Fitting a nanobody to a fly deubiquitinase

A phenylalanine on a helix, with a tyrosine and a second phenylalanine nearby, marks an aromatic patch on ovarian tumor domain-containing deubiquitinating enzyme 9-like, from the obscura group of flies. This patch was the target of a 112-residue nanobody. All structures and binding effects were computed rather than measured.

Target sequence: MQMEMLKIQGLLVPHYVVPIKGDGSCLFRALSFLMFNSQEQAPLVRRQIVQLVASDWHTFRTLSHDEYGNNYRSSANYLEEMSQPFCYGGYCELIAAARIYNFRFEVFRSGEMYADAGNHGRPVRRMRFTQDLSSGHFDAYVPK

Starting nanobody: EVQLVESGGGLVQAGGSLRLSCVASGITIEDDFLAWYRQPPGNERDWVATIVRRNTLYADSVKGRFTVSRDNAKNTLYLQMNSLEPEDTATYYCWDAYNRIWGQGTLVTVSS

In silico complex, binder last:
Amino acid sequence: MQMEMLKIQGLLVPHYVVPIKGDGSCLFRALSFLMFNSQEQAPLVRRQIVQLVASDWHTFRTLSHDEYGNNYRSSANYLEEMSQPFCYGGYCELIAAARIYNFRFEVFRSGEMYADAGNHGRPVRRMRFTQDLSSGHFDAYVPK
Amino acid sequence: EVQLVESGGGLVQAGGSLRLSCVASGITIEDDFLAWYRQPPGNERDWVATIVRRNTLYADSVKGRFTVSRDNAKNTLYLQMNSLEPEDTATYYCWDAYNRIWGQGTLVTVSS
């Protein structure tokens, strides 16, 4: 199992990398692993997140981004598109996950904090973000 | 120290009902992400149901038959299992995702 050092509050902290299947659901698979101990609940996680975002559209609209980087025009458009299993999730969906599941999520790129969601003081779960030319990929971290 | 202790398992005929309990100590479980898993004989441990805050989630195989709930006054997680089938035979474990703690398990056997 691959191990990486994460910079947390000025200290290098070892974490094991849990590989996530590299498809359009990788954010939801990483969240599924971190919360359900399996990537197999990714469709459930996606549905929960998408339903919250659509039901609280005023809050989430400007965070939402389609494959071209534009906000979705409506909650119905968002719901239709983001329910598809190959549609990538991003920061909007991470924020929603933190609200639904009451975790704090921290995302690292090259060992440095890249993004975070959720309240300080909540249990922390960590993910690795790697970026290729057209899209990013999420893997999960577990502490050593 | 956080500890989870399951109880309520036993032998039941197909079509029957059973209620499992998971008593937590060392923490208050209000608002925690709590789950039931089951391990059928000779198989992997599978997710069954989750409760976090007011949200309840179920695996497809148990939806409509099982109900997860919590009693904050008793610091206890419950799984009500109705319309039991032989395929529900397993050791059932409770899981606290926040603290990453498993219970010891309780055996449920559903006979035909």
């Amino acid at each position: 199992m691959q191990m990486e050092m994460l910079k947390i509050q000025g200290l290098l902290v070892p974490h094991y990398v849990v590989p996530i299947k590299g498809d359009g659901s990788c954010l939801f698979r990483a969240l599924s692993f971190l919360m359900f101990n399996s990537q197999e609940q990714a469709p459930l996680v996606r549905r929960q997140i998408v339903q919250l975002v659509a039901s609280d559209w005023h809050t989430f609209r400007t965070l939402s981004h389609d494959e071209y980087g534009n906000n979705y025009r409506s909650s119905a458009n968002y719901l239709e598109e983001m329910s598809q299993p190959f549609c990538y999730g991003g920061y909007c969906e991470l924020i929603a996950a933190a609200r639904i599941y009451n975790f704090r999520f921290e995302v690292f790129r090259s060992g440095e904090m890249y993004a975070d969601a959720g309240n300080h003081g909540r249990p922390v779960r960590r993910m690795r973000f790697t970026q290729d030319l057209s899209s990013g990929h999420f893997d999960a971290y577990v502490p050593k | 120290e956080v500890q989870l202790v399951e109880s309520g398992g036993g032998l039941v005929q197909a079509g029957g009902s059973l209620r499992l309990s998971c008593v937590a100590s060392g923490i208050t479980i209000e608002d925690d992400f709590l789950a039931w898993y089951r391990q059928p004989p000779g198989n992997e441990r599978d997710w069954v149901a989750t409760i976090v805050r007011r949200n309840t989630l179920y695996a497809d195989s148990v939806k409509g038959r099982f109900t997860v709930s919590r009693d904050n006054a008793k610091n206890t997680l419950y799984l009500q299992m109705n319309s039991l089938e032989p395929e529900d035979t397993a050791t059932y474990y409770c899981w606290d995702a926040y603290n990453r703690i498993w219970g010891q398990g309780t055996l449920v056997t559903v006979s035909s």

Numbering is sequential along each chain, not by an antibody scheme. At the start, the nanobody's Phe33, Trp47 and Leu57 gathered around the target's Phe36, while its CDR3 loop reached the target's Asn102, Phe103 and Arg125. Each mutant was made from the best nanobody so far, the parent sequence.

Following mutation of phenylalanine 33 to tyrosine and alanine 97 to arginine, the complex was predicted to be far less stable. In CDR1, Phe33 had nestled among the target's Met35, Phe36, Tyr101 and Phe103; in CDR3, the Ala97 backbone had hydrogen-bonded to target Arg125. Both replacements were larger and more polar, and the mutant could not be placed reliably.

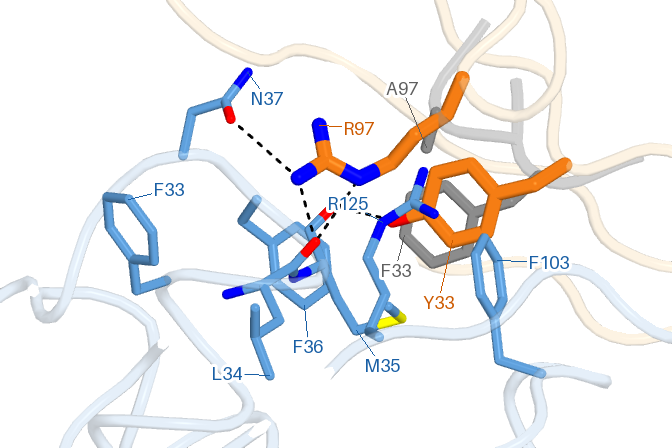
Phenylalanine 33 to tyrosine and alanine 97 to arginine, old side chains gray and new ones orange, with target residues including Met35, Phe36 and Arg125 in blue. These views use one predicted model apiece and draw its polar contacts as dashes; only those that persist from model to model count as bonds in the text.

Asparagine 55 to leucine was tested with tyrosine 98 to phenylalanine, and the verdict was a predicted gain. Position 55, in CDR2, still only grazed the target. Position 98 gave up hydrogen bonds to target Tyr101 and Asn102, kept its packing and gained a backbone bond to target Arg125. Either mutation could have been responsible, and both entered the parent sequence.

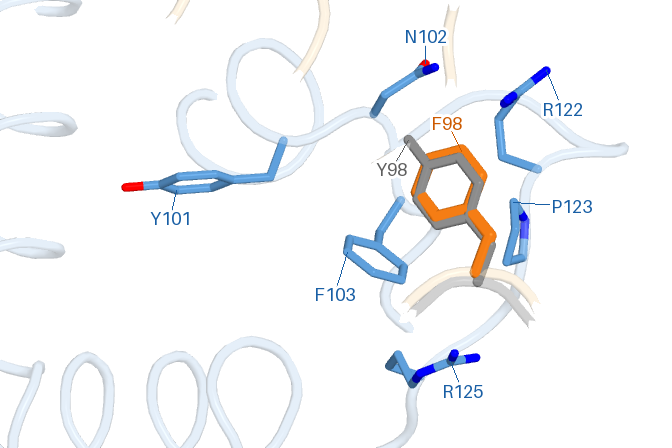
Tyrosine 98 to phenylalanine, beside target Asn102, Phe103 and Pro123.

The model suggested that aspartate 31 to isoleucine with alanine 97 to valine left affinity far lower. The original residues had bonded through their backbones to target Asn102 and Arg125, respectively. No dependable arrangement emerged, perhaps because the branched side chains hindered that close approach.

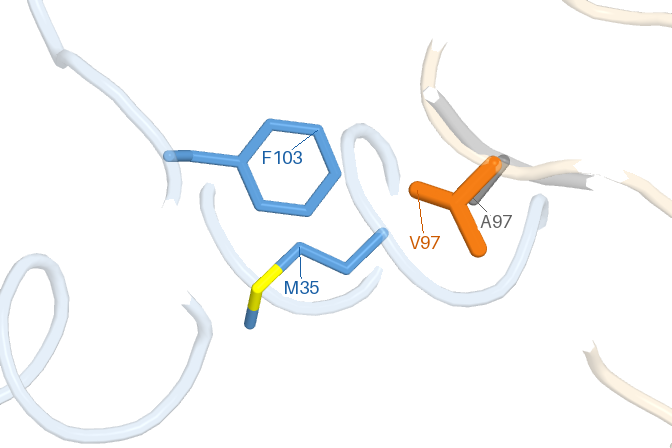
Alanine 97 to valine, overlaid on the parent's pose near target Met35 and Phe103.

Due to mutation of phenylalanine 33 to alanine, the predicted interaction was severely undermined. The binding mode became uncertain, probably because a methyl group could not fill the ring's place in the target's aromatic patch.

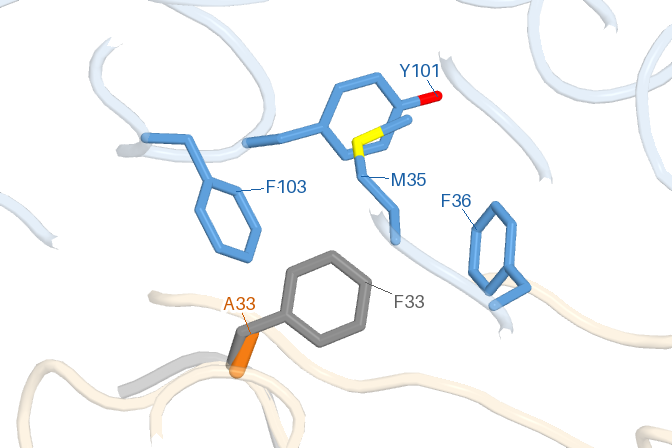
Phenylalanine 33 to alanine, among target Met35, Phe36, Tyr101 and Phe103.

After phenylalanine 98 to leucine and arginine 100 to lysine, the modelled complex was much less stable. Phe98 had rested against target Asn102, Phe103 and Pro123, and Arg100 against the similarly charged target Arg125. The mutant lost the ring and kept the charge, but without a trustworthy structure the cause stayed open.

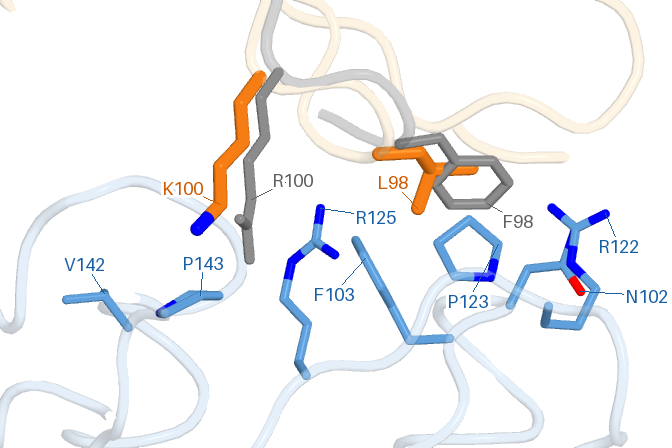
Phenylalanine 98 to leucine and arginine 100 to lysine, near target Phe103, Pro123 and Arg125.

For valine 52 to alanine with phenylalanine 98 to isoleucine, the computed verdict was neutral. Position 52 let go of target Tyr101 and several contacts with target Asn102 disappeared, but Ile98 still held the target's Phe103, Pro123 and Arg125. A ring at 98 was apparently dispensable here. The parent sequence stayed unchanged.

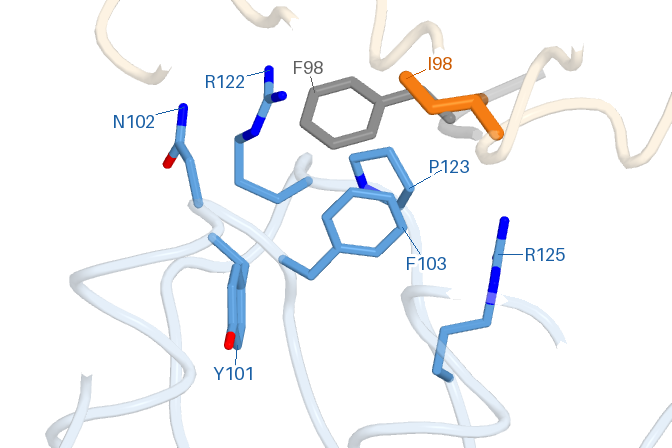
Phenylalanine 98 to isoleucine, beside target Phe103, Pro123 and Arg125.

The model suggested that leucine 55 to tyrosine with tryptophan 95 to threonine left affinity much lower. Leu55 had only brushed the target, while Trp95 in CDR3 had leaned on target Asn37. No convincing complex was found, so added bulk and lost packing were both possible causes.

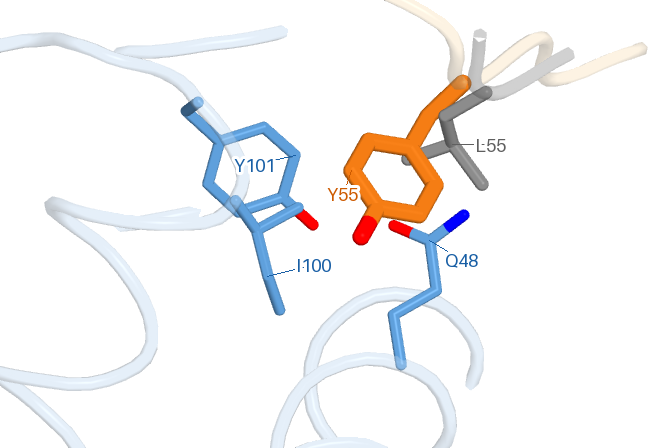
Leucine 55 to tyrosine, near target Gln48, Ile100 and Tyr101.

With phenylalanine 33 to tyrosine alone, the predicted interaction was undermined. The new hydroxyl bonded to the backbone of target Met35, but the ring left target Phe36, and the nanobody's Phe98 lost its bond to target Arg125. The new hydrogen bond seemingly cost more than it returned.

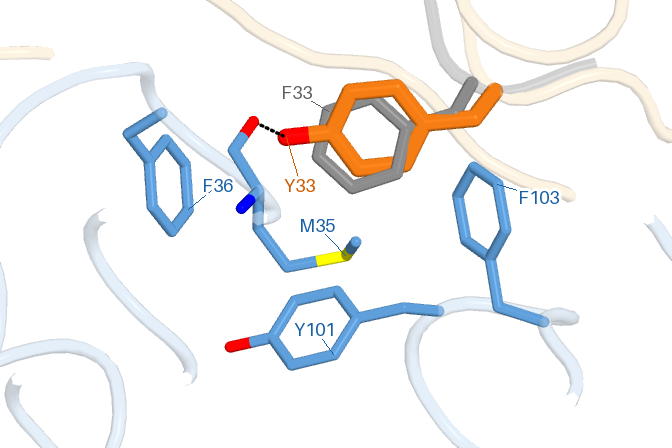
Phenylalanine 33 to tyrosine, among target Met35, Phe36, Tyr101 and Phe103.

Following arginine 53 to aspartate and arginine 100 to glutamine, the complex was predicted to be more stable. Gln100 still lay against target Arg125, now without two positive charges side by side. Asp53, in CDR2, surrendered hydrogen bonds to target Arg99 and Asn102. Relief of repulsion plausibly outweighed those losses, though neither mutation was tested alone. Both joined the parent sequence.

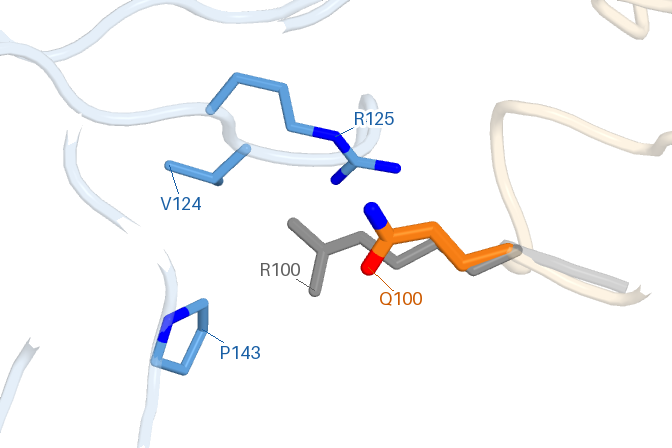
Arginine 100 to glutamine, beside target Arg125 and Pro143.

Phenylalanine 33 to isoleucine drew the verdict of a large predicted loss. The mutant had no reliable placement, suggesting that a branched hydrophobic side chain could not replace a flat ring against target Tyr101 and Phe103.

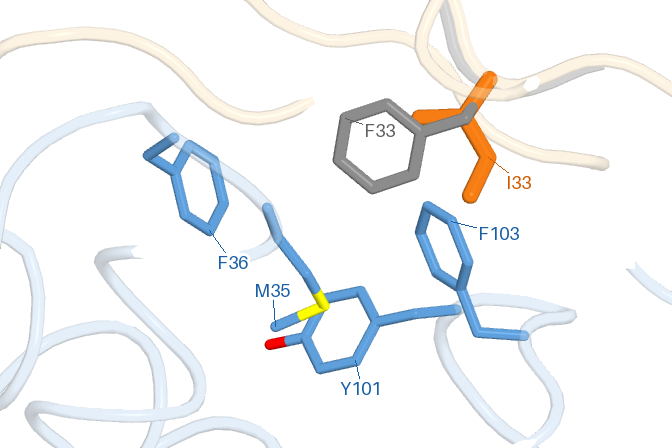
Phenylalanine 33 to isoleucine, overlaid on the parent's pose near target Met35, Tyr101 and Phe103.

The model suggested that returning phenylalanine 98 to tyrosine left affinity higher than before. The hydroxyl regained its bond to the backbone of target Tyr101, while the residue kept its packing and its bond to target Arg125, although nanobody Phe33 slipped off target Phe36. Tyr98 was carried forward. Its earlier removal may have ridden along with a helpful Leu55, or its value may have depended on the surrounding mutations.

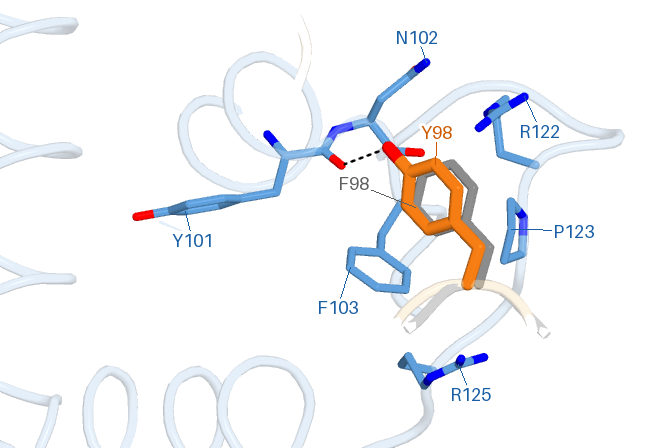
Phenylalanine 98 to tyrosine, beside target Tyr101, Phe103 and Arg125.

Due to phenylalanine 33 to methionine and valine 52 to glutamine, the modelled interaction was weakened. Met33 traded target Met35 for Phe36, and Gln52 stayed against target Tyr101. In the nanobody framework, Tyr37 lost its hydrogen bond to target Asn37, which may have contributed.

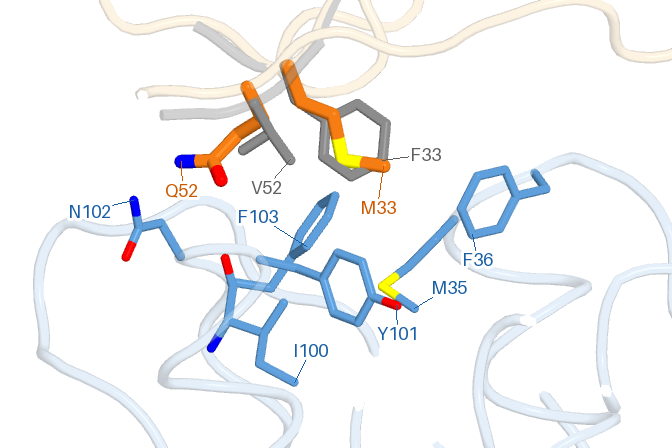
Phenylalanine 33 to methionine and valine 52 to glutamine, near target Phe36, Tyr101 and Phe103.

After leucine 55 to tyrosine and alanine 97 to threonine, the computed complex was less stable. Leu55 had by now settled against target Gln48, whereas Tyr55 lay on target Ile100. Thr97 kept its backbone bond and added contact with target Phe103. The new contacts apparently did not compensate.

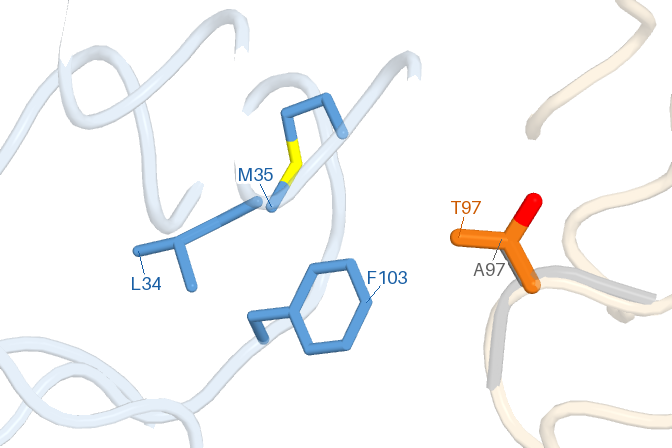
Alanine 97 to threonine, near target Met35 and Phe103.

Alanine 97 to leucine was tried alone, and the verdict was a large predicted loss. The model could not settle on a complex. Alanine's backbone bond to target Arg125 probably left little room for a larger side chain.

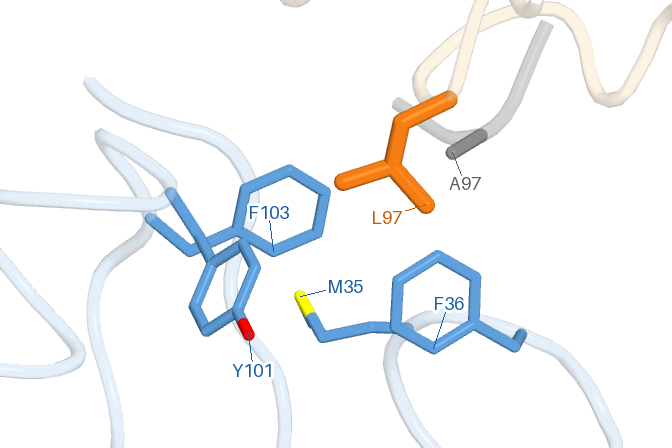
Alanine 97 to leucine, near target Met35, Phe36 and Phe103.

The model suggested that leucine 55 to tryptophan with leucine 57 to lysine left affinity far lower. Leu57 had covered target Phe36, Leu44 and Gln48, a largely greasy surface ill suited to a charge. With no credible structure, however, the lysine could not take the blame alone.

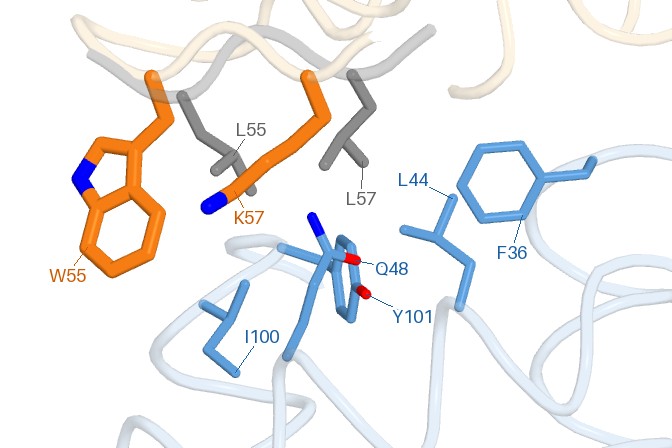
Leucine 55 to tryptophan and leucine 57 to lysine, near target Phe36, Leu44 and Gln48.

With leucine 55 to tryptophan by itself, the predicted interaction was badly undermined. Trp55 met target Ile100 instead of Gln48, while the nanobody's Tyr37 lost its bond to target Asn37 and its Thr50 left target Phe36. Bulk at the edge may have shifted the whole interface.

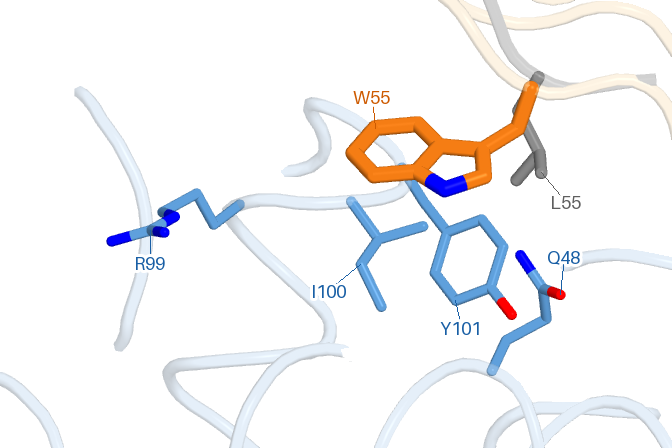
Leucine 55 to tryptophan, near target Gln48 and Ile100.

Following phenylalanine 33 to tyrosine and arginine 54 to glutamate, the modelled complex was far less stable. Tyr33 again bonded to target Met35, but nanobody Tyr37 lost its bonds to target Phe36 and Asn37, and nanobody Lys63 approached the positive target Arg47. Position 54 had no lasting contact before or after, leaving its role unexplained.

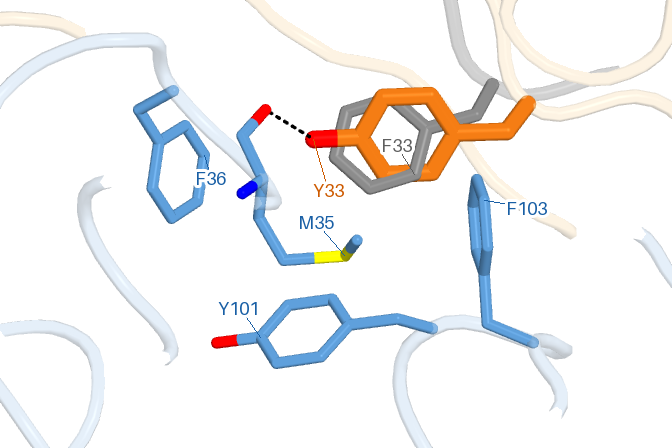
Phenylalanine 33 to tyrosine, beside target Met35, Phe36 and Tyr101.

For leucine 55 to threonine, the computed verdict was a large loss. The shorter side chain scarcely reached target Gln48, and nanobody Tyr37 again lost its bond to target Asn37. These modest changes only partly explained so steep a drop.

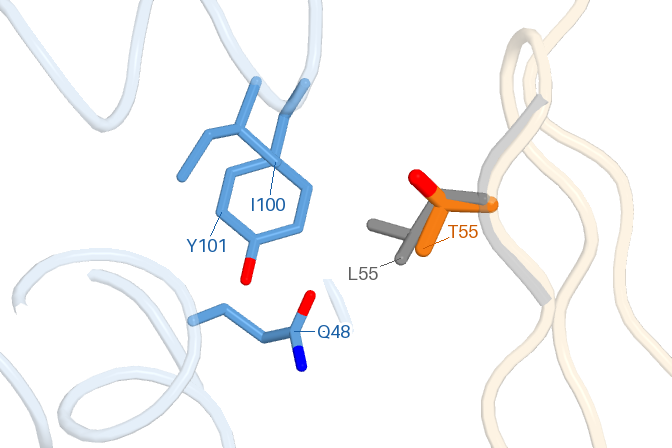
Leucine 55 to threonine, near target Gln48, Ile100 and Tyr101.

The best design carried asparagine 55 to leucine, arginine 53 to aspartate and arginine 100 to glutamine, with Tyr98 restored. It was predicted to bind far better than the starting nanobody, through a confidently modelled interface.

Final nanobody: EVQLVESGGGLVQAGGSLRLSCVASGITIEDDFLAWYRQPPGNERDWVATIVDRLTLYADSVKGRFTVSRDNAKNTLYLQMNSLEPEDTATYYCWDAYNQIWGQGTLVTVSS

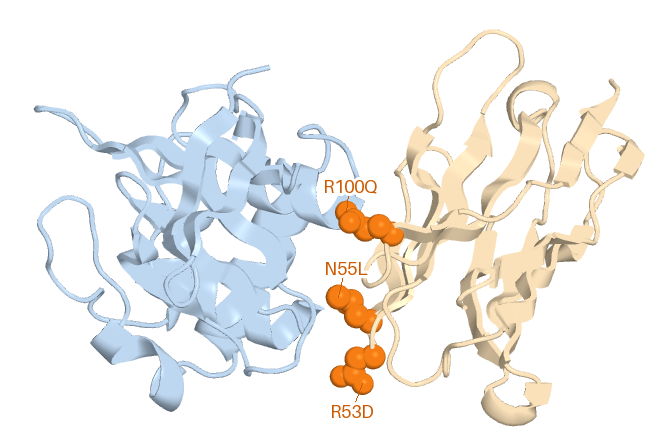
The final complex, with the target pale blue, the nanobody pale orange and side chains that differ from the start as orange spheres.

The predictions favored a binder that covered the target's aromatic patch with phenylalanine at 33, supported by Trp47, Thr50 and Leu57 around target Phe36 and by a hydrogen bond from Tyr37 to target Asn37. They preferred a medium-sized leucine at 55 against target Gln48, a small alanine at 97, and a tyrosine at 98 whose hydroxyl reached the target backbone. Neutral glutamine at 100, facing target Arg125, was favored together with aspartate at 53. The changes to avoid were replacing Phe33, even with tyrosine, enlarging Ala97, and making position 55 either bulky or short and polar.